Mutational analysis of a minibinder against an actinomycete cyclase

Target, a cyclase from Actinomycetes: MALPPGTSATVEISAPPGFVLDAIADVEKYPRWAHATAAVTVRSYEGDGWPDNVEFTVTGGPLKDTYTVDYDWDVNEDGTGAVTYALVSSELLSALDGRFDLRSRDEGRSTELTHSLSLDVTVPVLGLLKRRVERSLVTAFVEQLRTYVEARTRTRGQA

Starting minibinder, 84 residues: NRKYLYALIYIFFQIMGDDDDLDDEELFRDFVENLRINGYDDISEEEYRRLFEEGRNARYTEADRERFAEDYVEYAREVRRRRQ

Predicted structure:
């Protein structure tokens, strides 16, 4: 049986999967490039430095929320694999489950990144409003991530 | 509670208000249904139209925006309490 419908977006990023994964994991730098993210606090780490429980303060249009998620890192040394996150607490969301899938392309020179999520909001929303919220959350992050990573990769390639 | 109503209206237009591709009637129906699902359902169509136009044309100070965002969060807390 499939989970309730969510939404997803896939982008190709001109960088090796390891670069993409490192950027996803370097959550304390999100305020530099993820426009909705105002602050980040890593509350715990697992393994060899992977963030485990993370608190985000986000602003999205008119809304502000501080929420926490737990991460699960099922990734390979080459940066491919899956990263999942699940909501622990929030005032504006009652559920959030998300996933990044990283696959190698172009013999390891680029990455196919799929971001998927499903959510439930505390204040009831439906119809066009609900779809706009879902699409914004899934797509904005991956587009900004691509821009950030590709800019950094070009700078490194020039050196 | 009218402060929550106005907060919901404010939020609706901040999320939806810059989409020039939407038909005005579709937007209005979505506006009404989002108010109704939040319990604002004993309102005439004339009054829904007035609220819609007022909300779409409203100009807000920074203090107003901050107030509406706070009211929305307060409303979310109230919804959560009701479910408990």
């Amino acid at each position: 049986m499939a989970l309730p419908p969510g939404t997803s977006a896939t982008v190709e990023i001109s960088a090796p999967p390891g670069f993409v994964l490192d950027a996803i994991a370097d959550v304390e730098k999100y305020p530099r490039w993820a426009h909705a993210t105002a602050a980040v606090t890593v509350r715990s780490y697992e393994g060899d430095g992977w963030p485990d429980n993370v608190e985000f303060t986000v602003t999205g249009g008119p809304l502000k929320d501080t929420y926490t998620v737990d991460y699960d890192w099922d990734v390979n040394e080459d940066g491919t694999g899956a990263v999942t996150y699940a909501l622990v607490s929030s005032e504006l969301l009652s559920a959030l489950d998300g996933r990044f899938d990283l696959r190698s392309r172009d013999e390891g020179r680029s990455t196919e990144l799929t971001h998927s999520l499903s959510l439930d909001v505390t204040v009831p929303v439906l119809g066009l409003l609900k779809r706009r919220v879902e699409r914004s959350l899934v797509t904005a992050f991956v587009e900004q991530l691509r821009t950030y990573v590709e800019a950094r990769t070009r700078t490194r390639g020039q050196a | 509670n009218r402060k929550y109503l106005y907060a919901l209206i404010y939020i609706f237009f901040q999320i939806m208000g810059d989409d020039d591709d939407l038909d005005d009637e579709e937007l209005f129906r979505d506006f009404v249904e989002n108010l109704r699902i939040n319990g604002y359902d004993d309102i005439s169509e004339e009054e829904y139209r007035r609220l819609f136009e007022e909300g779409r044309n409203a100009r807000y100070t920074e203090a107003d925006r901050e107030r509406f965002a706070e009211d929305y969060v307060e409303y979310a807390r109230e919804v959560r309490r009701r479910r408990q």

The target site comprised a helical stretch (Leu128, Leu129, Arg132, Val133) and loops spanning residues 62–64, 90–93 and 122–126. The binder's first helix lay against target Pro62, Leu63 and the helical stretch, its second followed target Pro124 to Leu129, and its fourth reached target Glu91, Leu92, Thr122 and Val123. Nothing here rests on binding measurements; every structure and effect was predicted. Each candidate was made by mutating the current lead, initially the starting binder, and was compared with it.

The first candidate, p.Asp19Ala, ranked level with the starting binder and was not kept. Loop residue Asp19 had formed a salt bridge with target Arg132, which alanine only grazed. Binder Ile15 gained a backbone hydrogen bond to that arginine, possibly offsetting the loss.

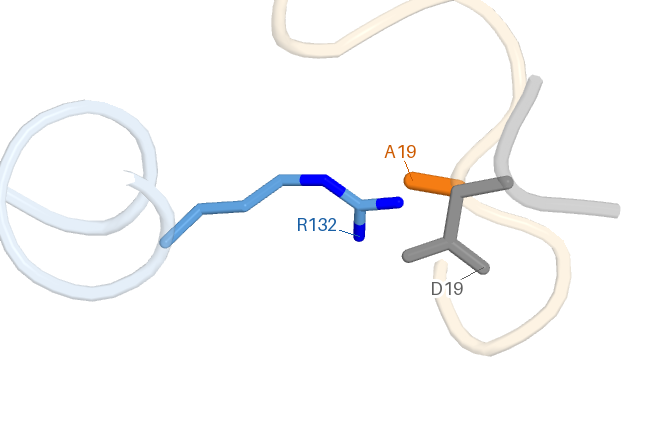
Binder p.Asp19Ala beside target Arg132, with the old side chain gray, the new one orange and the target blue. Throughout, dashed lines are the polar contacts of just the one model drawn; a bond that most other predictions lack is treated as absent in the text.

The combination p.Ile11Met/p.Asp30Tyr/p.Asn34Lys underperformed in silico. Met11 preserved contact with target Pro62 and Leu63. In the second helix, Tyr30 met target Leu126 and Leu128 but lacked aspartate's hydrogen bonds to the target backbone. Lys34 gave up asparagine's contacts with target Leu126 and Leu129, including a hydrogen bond. A charge may have suited this nonpolar patch poorly, although no mutation was isolated.

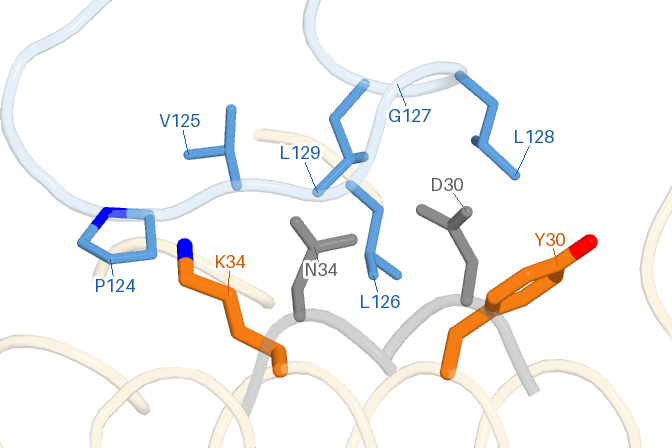
Binder p.Asp30Tyr/p.Asn34Lys with target Pro124 through Leu129.

With p.Asn34Tyr alone, the binder ranked better and became the current lead. Tyrosine traded the hydrogen bond to the target Leu126 backbone for packing across target Val125, Leu126 and Leu129. Binder Asp30 lost its hydrogen bonds to the target backbone, while binder Glu66 gained a salt bridge with target Lys64. Covering aliphatic side chains with an aromatic ring apparently outweighed the polar losses.

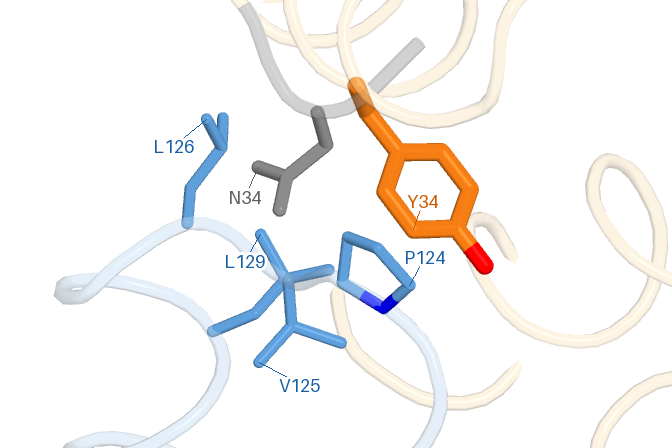
Binder p.Asn34Tyr with target Pro124, Val125, Leu126 and Leu129.

In the fourth helix, p.Val73Ile left the ranking essentially unchanged and was set aside. Valine had touched target Glu91 and Leu92, whereas isoleucine touched only Leu92. The extra carbon seemed to add nothing useful.

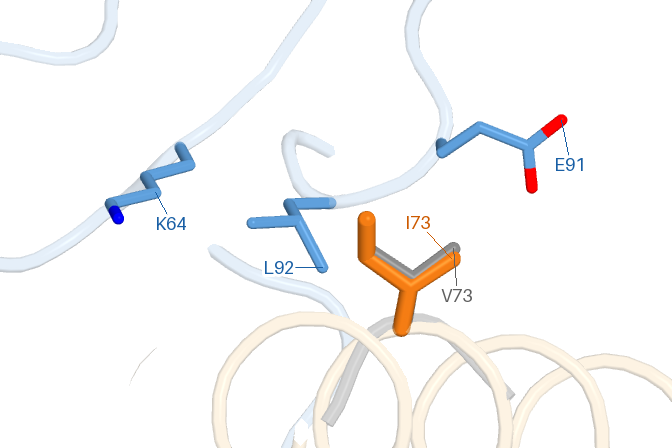
Binder p.Val73Ile with target Lys64, Glu91 and Leu92.

The candidate p.Asp30Ile/p.Asp42Gly/p.Phe68Asn performed on a par with the current lead and was not retained. Position 30 moved from target Leu126 to Leu128, a reasonable partner for isoleucine, but binder Tyr34 lost contact with Leu126. Positions 42 and 68 had no persistent target contact before or after.

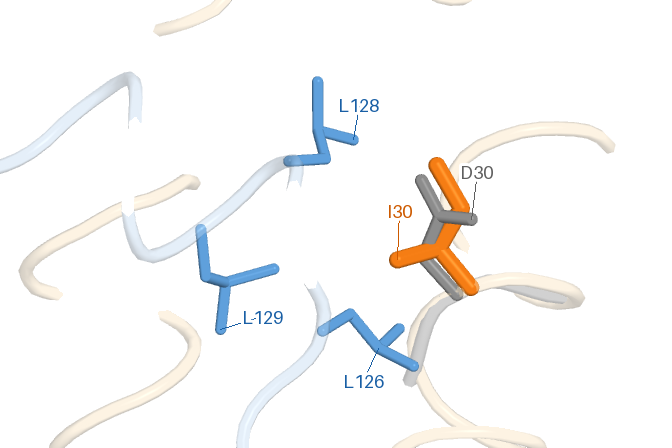
Binder p.Asp30Ile with target Leu126, Leu128 and Leu129.

Next, p.Asp19Glu/p.Glu33Gln/p.Asn38Tyr ranked far worse, with no reliable placement on the target. In the current lead, Asp19 paired with target Arg132, Glu33 lay against target Leu126, and Asn38 hydrogen-bonded to the backbone of target Pro124. Replacing that small amide with a bulky ring was the least conservative change and a plausible, unproven cause.

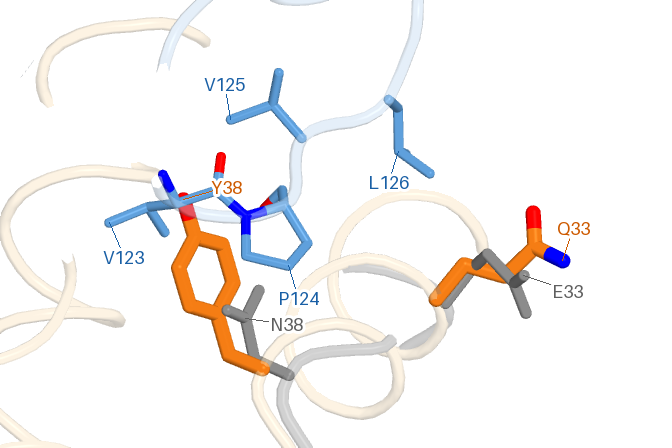
Binder p.Asn38Tyr/p.Glu33Gln overlaid on the current lead's pose, with target Val123 through Leu126.

The candidate p.Leu8Met/p.Ala76Glu/p.Arg77Ser underperformed by a wide margin, and its position on the target was uncertain. Leu8 had only brushed target Val123. Serine could not reproduce the salt bridge from Arg77 to target Glu91, and Glu76 would have brought a negative charge near that same acid. Either change might have disrupted the fourth helix's fit.

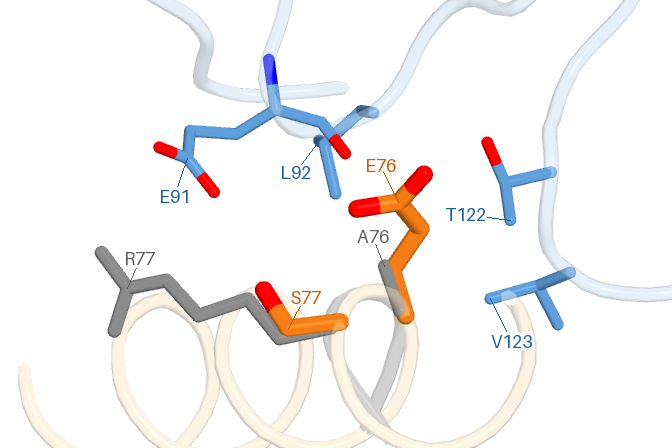
Binder p.Ala76Glu/p.Arg77Ser overlaid on the current lead's pose, with target Glu91, Leu92, Thr122 and Val123.

For p.Leu8Val/p.Phe12Tyr/p.Asn38Val, the ranking was much worse and no dependable complex emerged. Besides shortening Leu8, the mutations added a hydroxyl to the ring that met target Leu129 and removed the amide that bonded to target Pro124. This again cast suspicion on replacing Asn38, without separating its effect from the others.

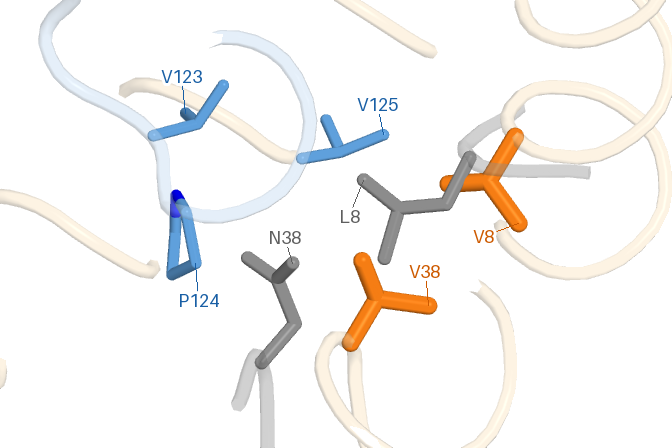
Binder p.Asn38Val/p.Leu8Val with target Val123, Pro124 and Val125.

The combination p.Ile11Met/p.Glu33Lys/p.Arg77Lys ranked worse. Met11 reached target Pro62 as well as Leu63, Lys33 stayed against target Leu126, and Lys77 maintained the salt bridge with target Glu91. These contacts did not explain the decline, although elsewhere binder Asp18 lost its salt bridge with target Arg132.

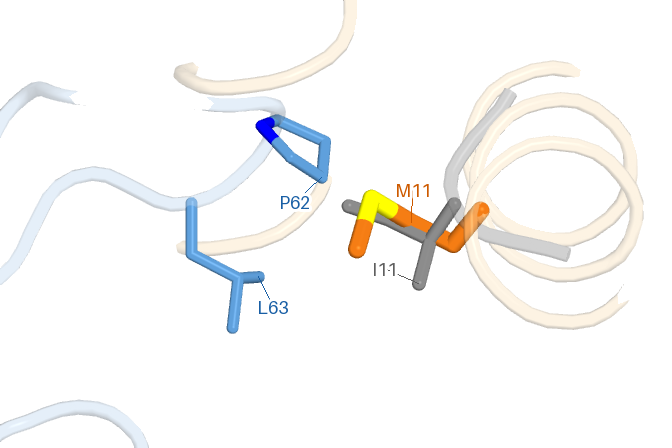
Binder p.Ile11Met with target Pro62 and Leu63.

Tested again, now alongside Tyr34, p.Asp19Ala made no appreciable difference and was not adopted. Its salt bridge with target Arg132 disappeared as before. Neighboring binder Asp18 also paired with that arginine, which may have made Asp19 redundant.

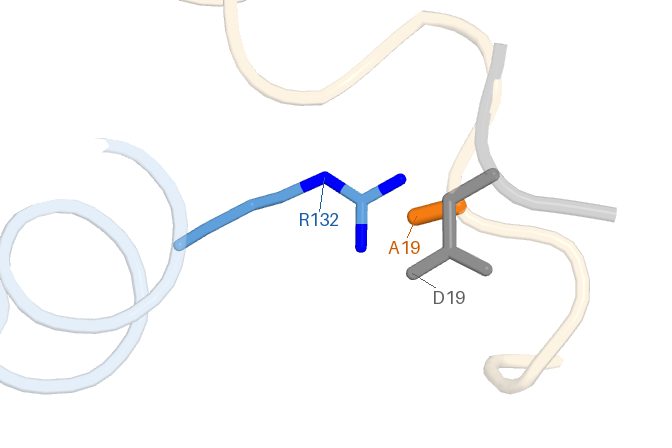
Binder p.Asp19Ala with target Arg132.

The single mutation p.Ile15Lys ranked far worse and left the binder without a credible docked position. Ile15, in the first helix, had nestled against target Leu129, Arg132 and Val133. Lysine would have put a positive charge among nonpolar side chains and beside an arginine, both probably unfavorable.

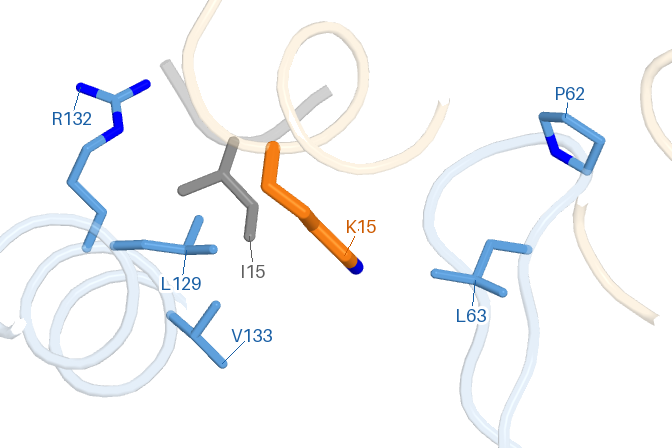
Binder p.Ile15Lys with target Pro62, Leu63, Leu129, Arg132 and Val133.

The candidate p.Phe12Leu/p.Asp18Glu/p.Arg83His underperformed heavily in silico. Leu12 still touched target Leu129, but Glu18 lost the salt bridge with target Arg132, and His83 lost arginine's hydrogen bond to the target Thr122 backbone. Binder Ile15, Met16 and Tyr34 also shed contacts, suggesting a general loosening that could not be assigned to one mutation.

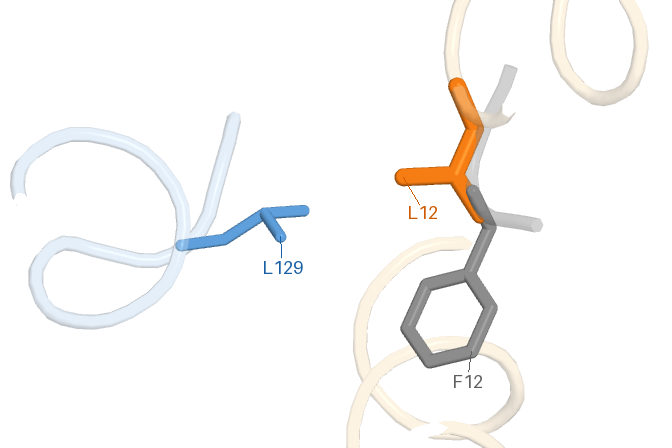
Binder p.Phe12Leu with target Leu129.

With p.Ile15Asp, the binder ranked worse. Although its charge complemented target Arg132, aspartate made no lasting target contact, and binder Met16, Asp18 and Tyr34 lost interactions too. Since both charges had fared poorly, position 15 appeared to need hydrophobic bulk.

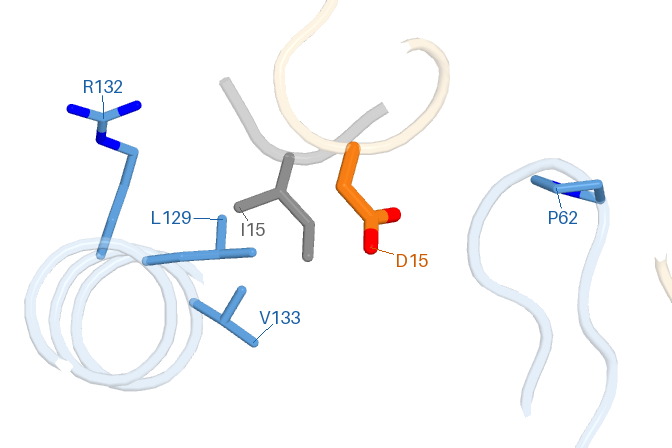
Binder p.Ile15Asp with target Pro62, Leu129, Arg132 and Val133.

The combination p.Asp18Trp/p.Asp19Gln/p.Glu33Tyr ranked much worse. Trp18 reached target Gly61, Pro62, Val133 and Ser136, while Gln19 and Tyr33 remained against target Arg132 and Leu126, respectively. However, the loop's salt bridges with Arg132 vanished, and binder Ile15 lost target Arg132 and Val133. The new aromatic contacts apparently did not compensate.

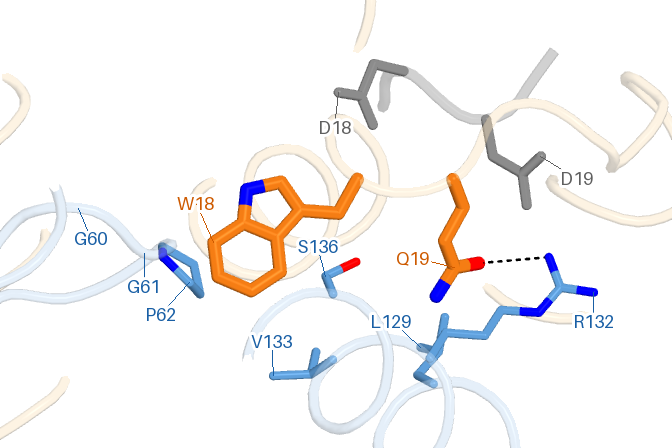
Binder p.Asp18Trp/p.Asp19Gln, the old binder overlaid on the new pose, with target Gly60 through Pro62, Leu129, Arg132, Val133 and Ser136.

On its own, p.Ala76Tyr underperformed severely, yielding no trustworthy arrangement of the complex. Alanine had lightly touched target Glu91, Leu92, Thr122 and Val123. Such light contact need not imply a cavity: there was probably little room for a larger side chain, consistent with the earlier candidate containing Glu76.

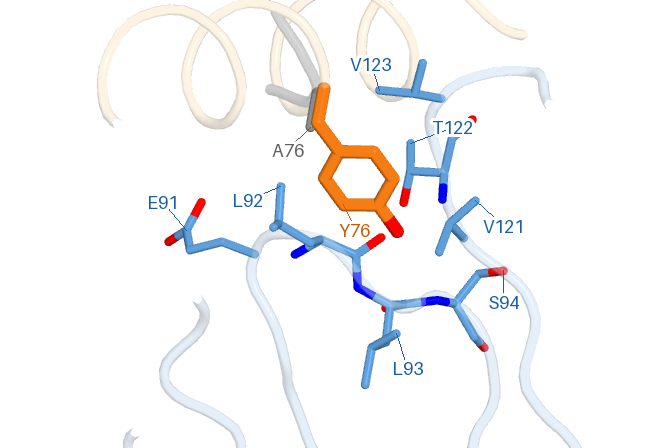
Binder p.Ala76Tyr overlaid on the current lead's pose, with target Glu91 through Ser94 and Val121 through Val123.

The candidate p.Asp19Ala/p.Asp21Glu/p.Asp30Ile outperformed the current lead in silico and replaced it. Ala19 surrendered its salt bridge with target Arg132, but Glu21 formed one where the shorter aspartate had made no steady contact. Binder Asp18 added a backbone hydrogen bond to that arginine, and Ile30 again met target Leu128. Because earlier candidates containing Ala19 or Ile30 had been neutral, Glu21 was a plausible source of the gain, though it was never tested alone.

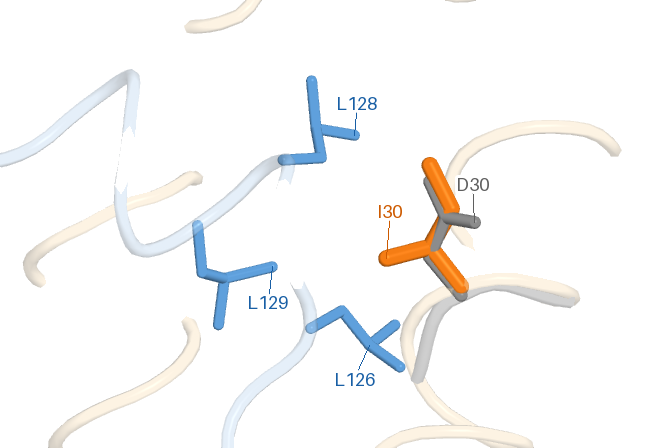
Binder p.Asp30Ile with target Leu126, Leu128 and Leu129.

This candidate was the best overall. Carrying p.Asp19Ala/p.Asp21Glu/p.Asp30Ile/p.Asn34Tyr, it ranked far better than the starting binder, and its interface was predicted with confidence.

Final minibinder: NRKYLYALIYIFFQIMGDADELDDEELFRIFVEYLRINGYDDISEEEYRRLFEEGRNARYTEADRERFAEDYVEYAREVRRRRQ

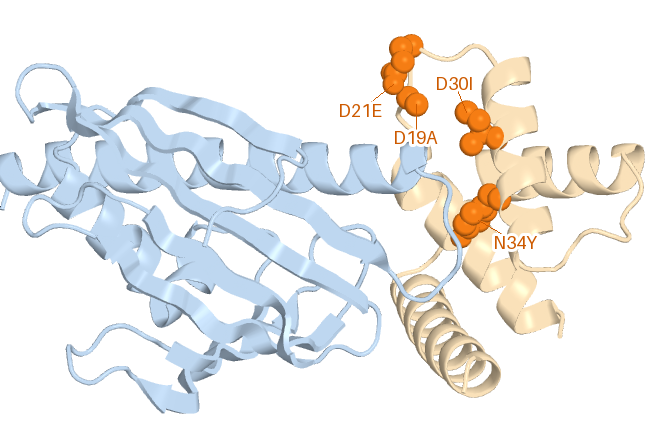
The final complex, with the target pale blue, the binder pale orange and side chains differing from the start as orange spheres.

Overall, the predictions favored a hydrophobic center with polar partners around it. The clearest preferences were for binder Ile15 against target Leu129, Arg132 and Val133, Tyr34 against target Leu129, and a small residue at binder position 76. Binder Ile11, Phe12, Met16, Ile30, Ile37 and Tyr72 supplied further nonpolar coverage. With less direct support, the predictions favored acids at binder positions 18 and 21 for target Arg132, Asn38 for the target Pro124 backbone, a basic residue at binder position 77 for target Glu91, and Arg80 and Arg83 for target Thr122. They argued against a charge at binder position 15, bulk at position 76, and mutation sets that stripped away these polar anchors, even when new hydrophobic contacts appeared.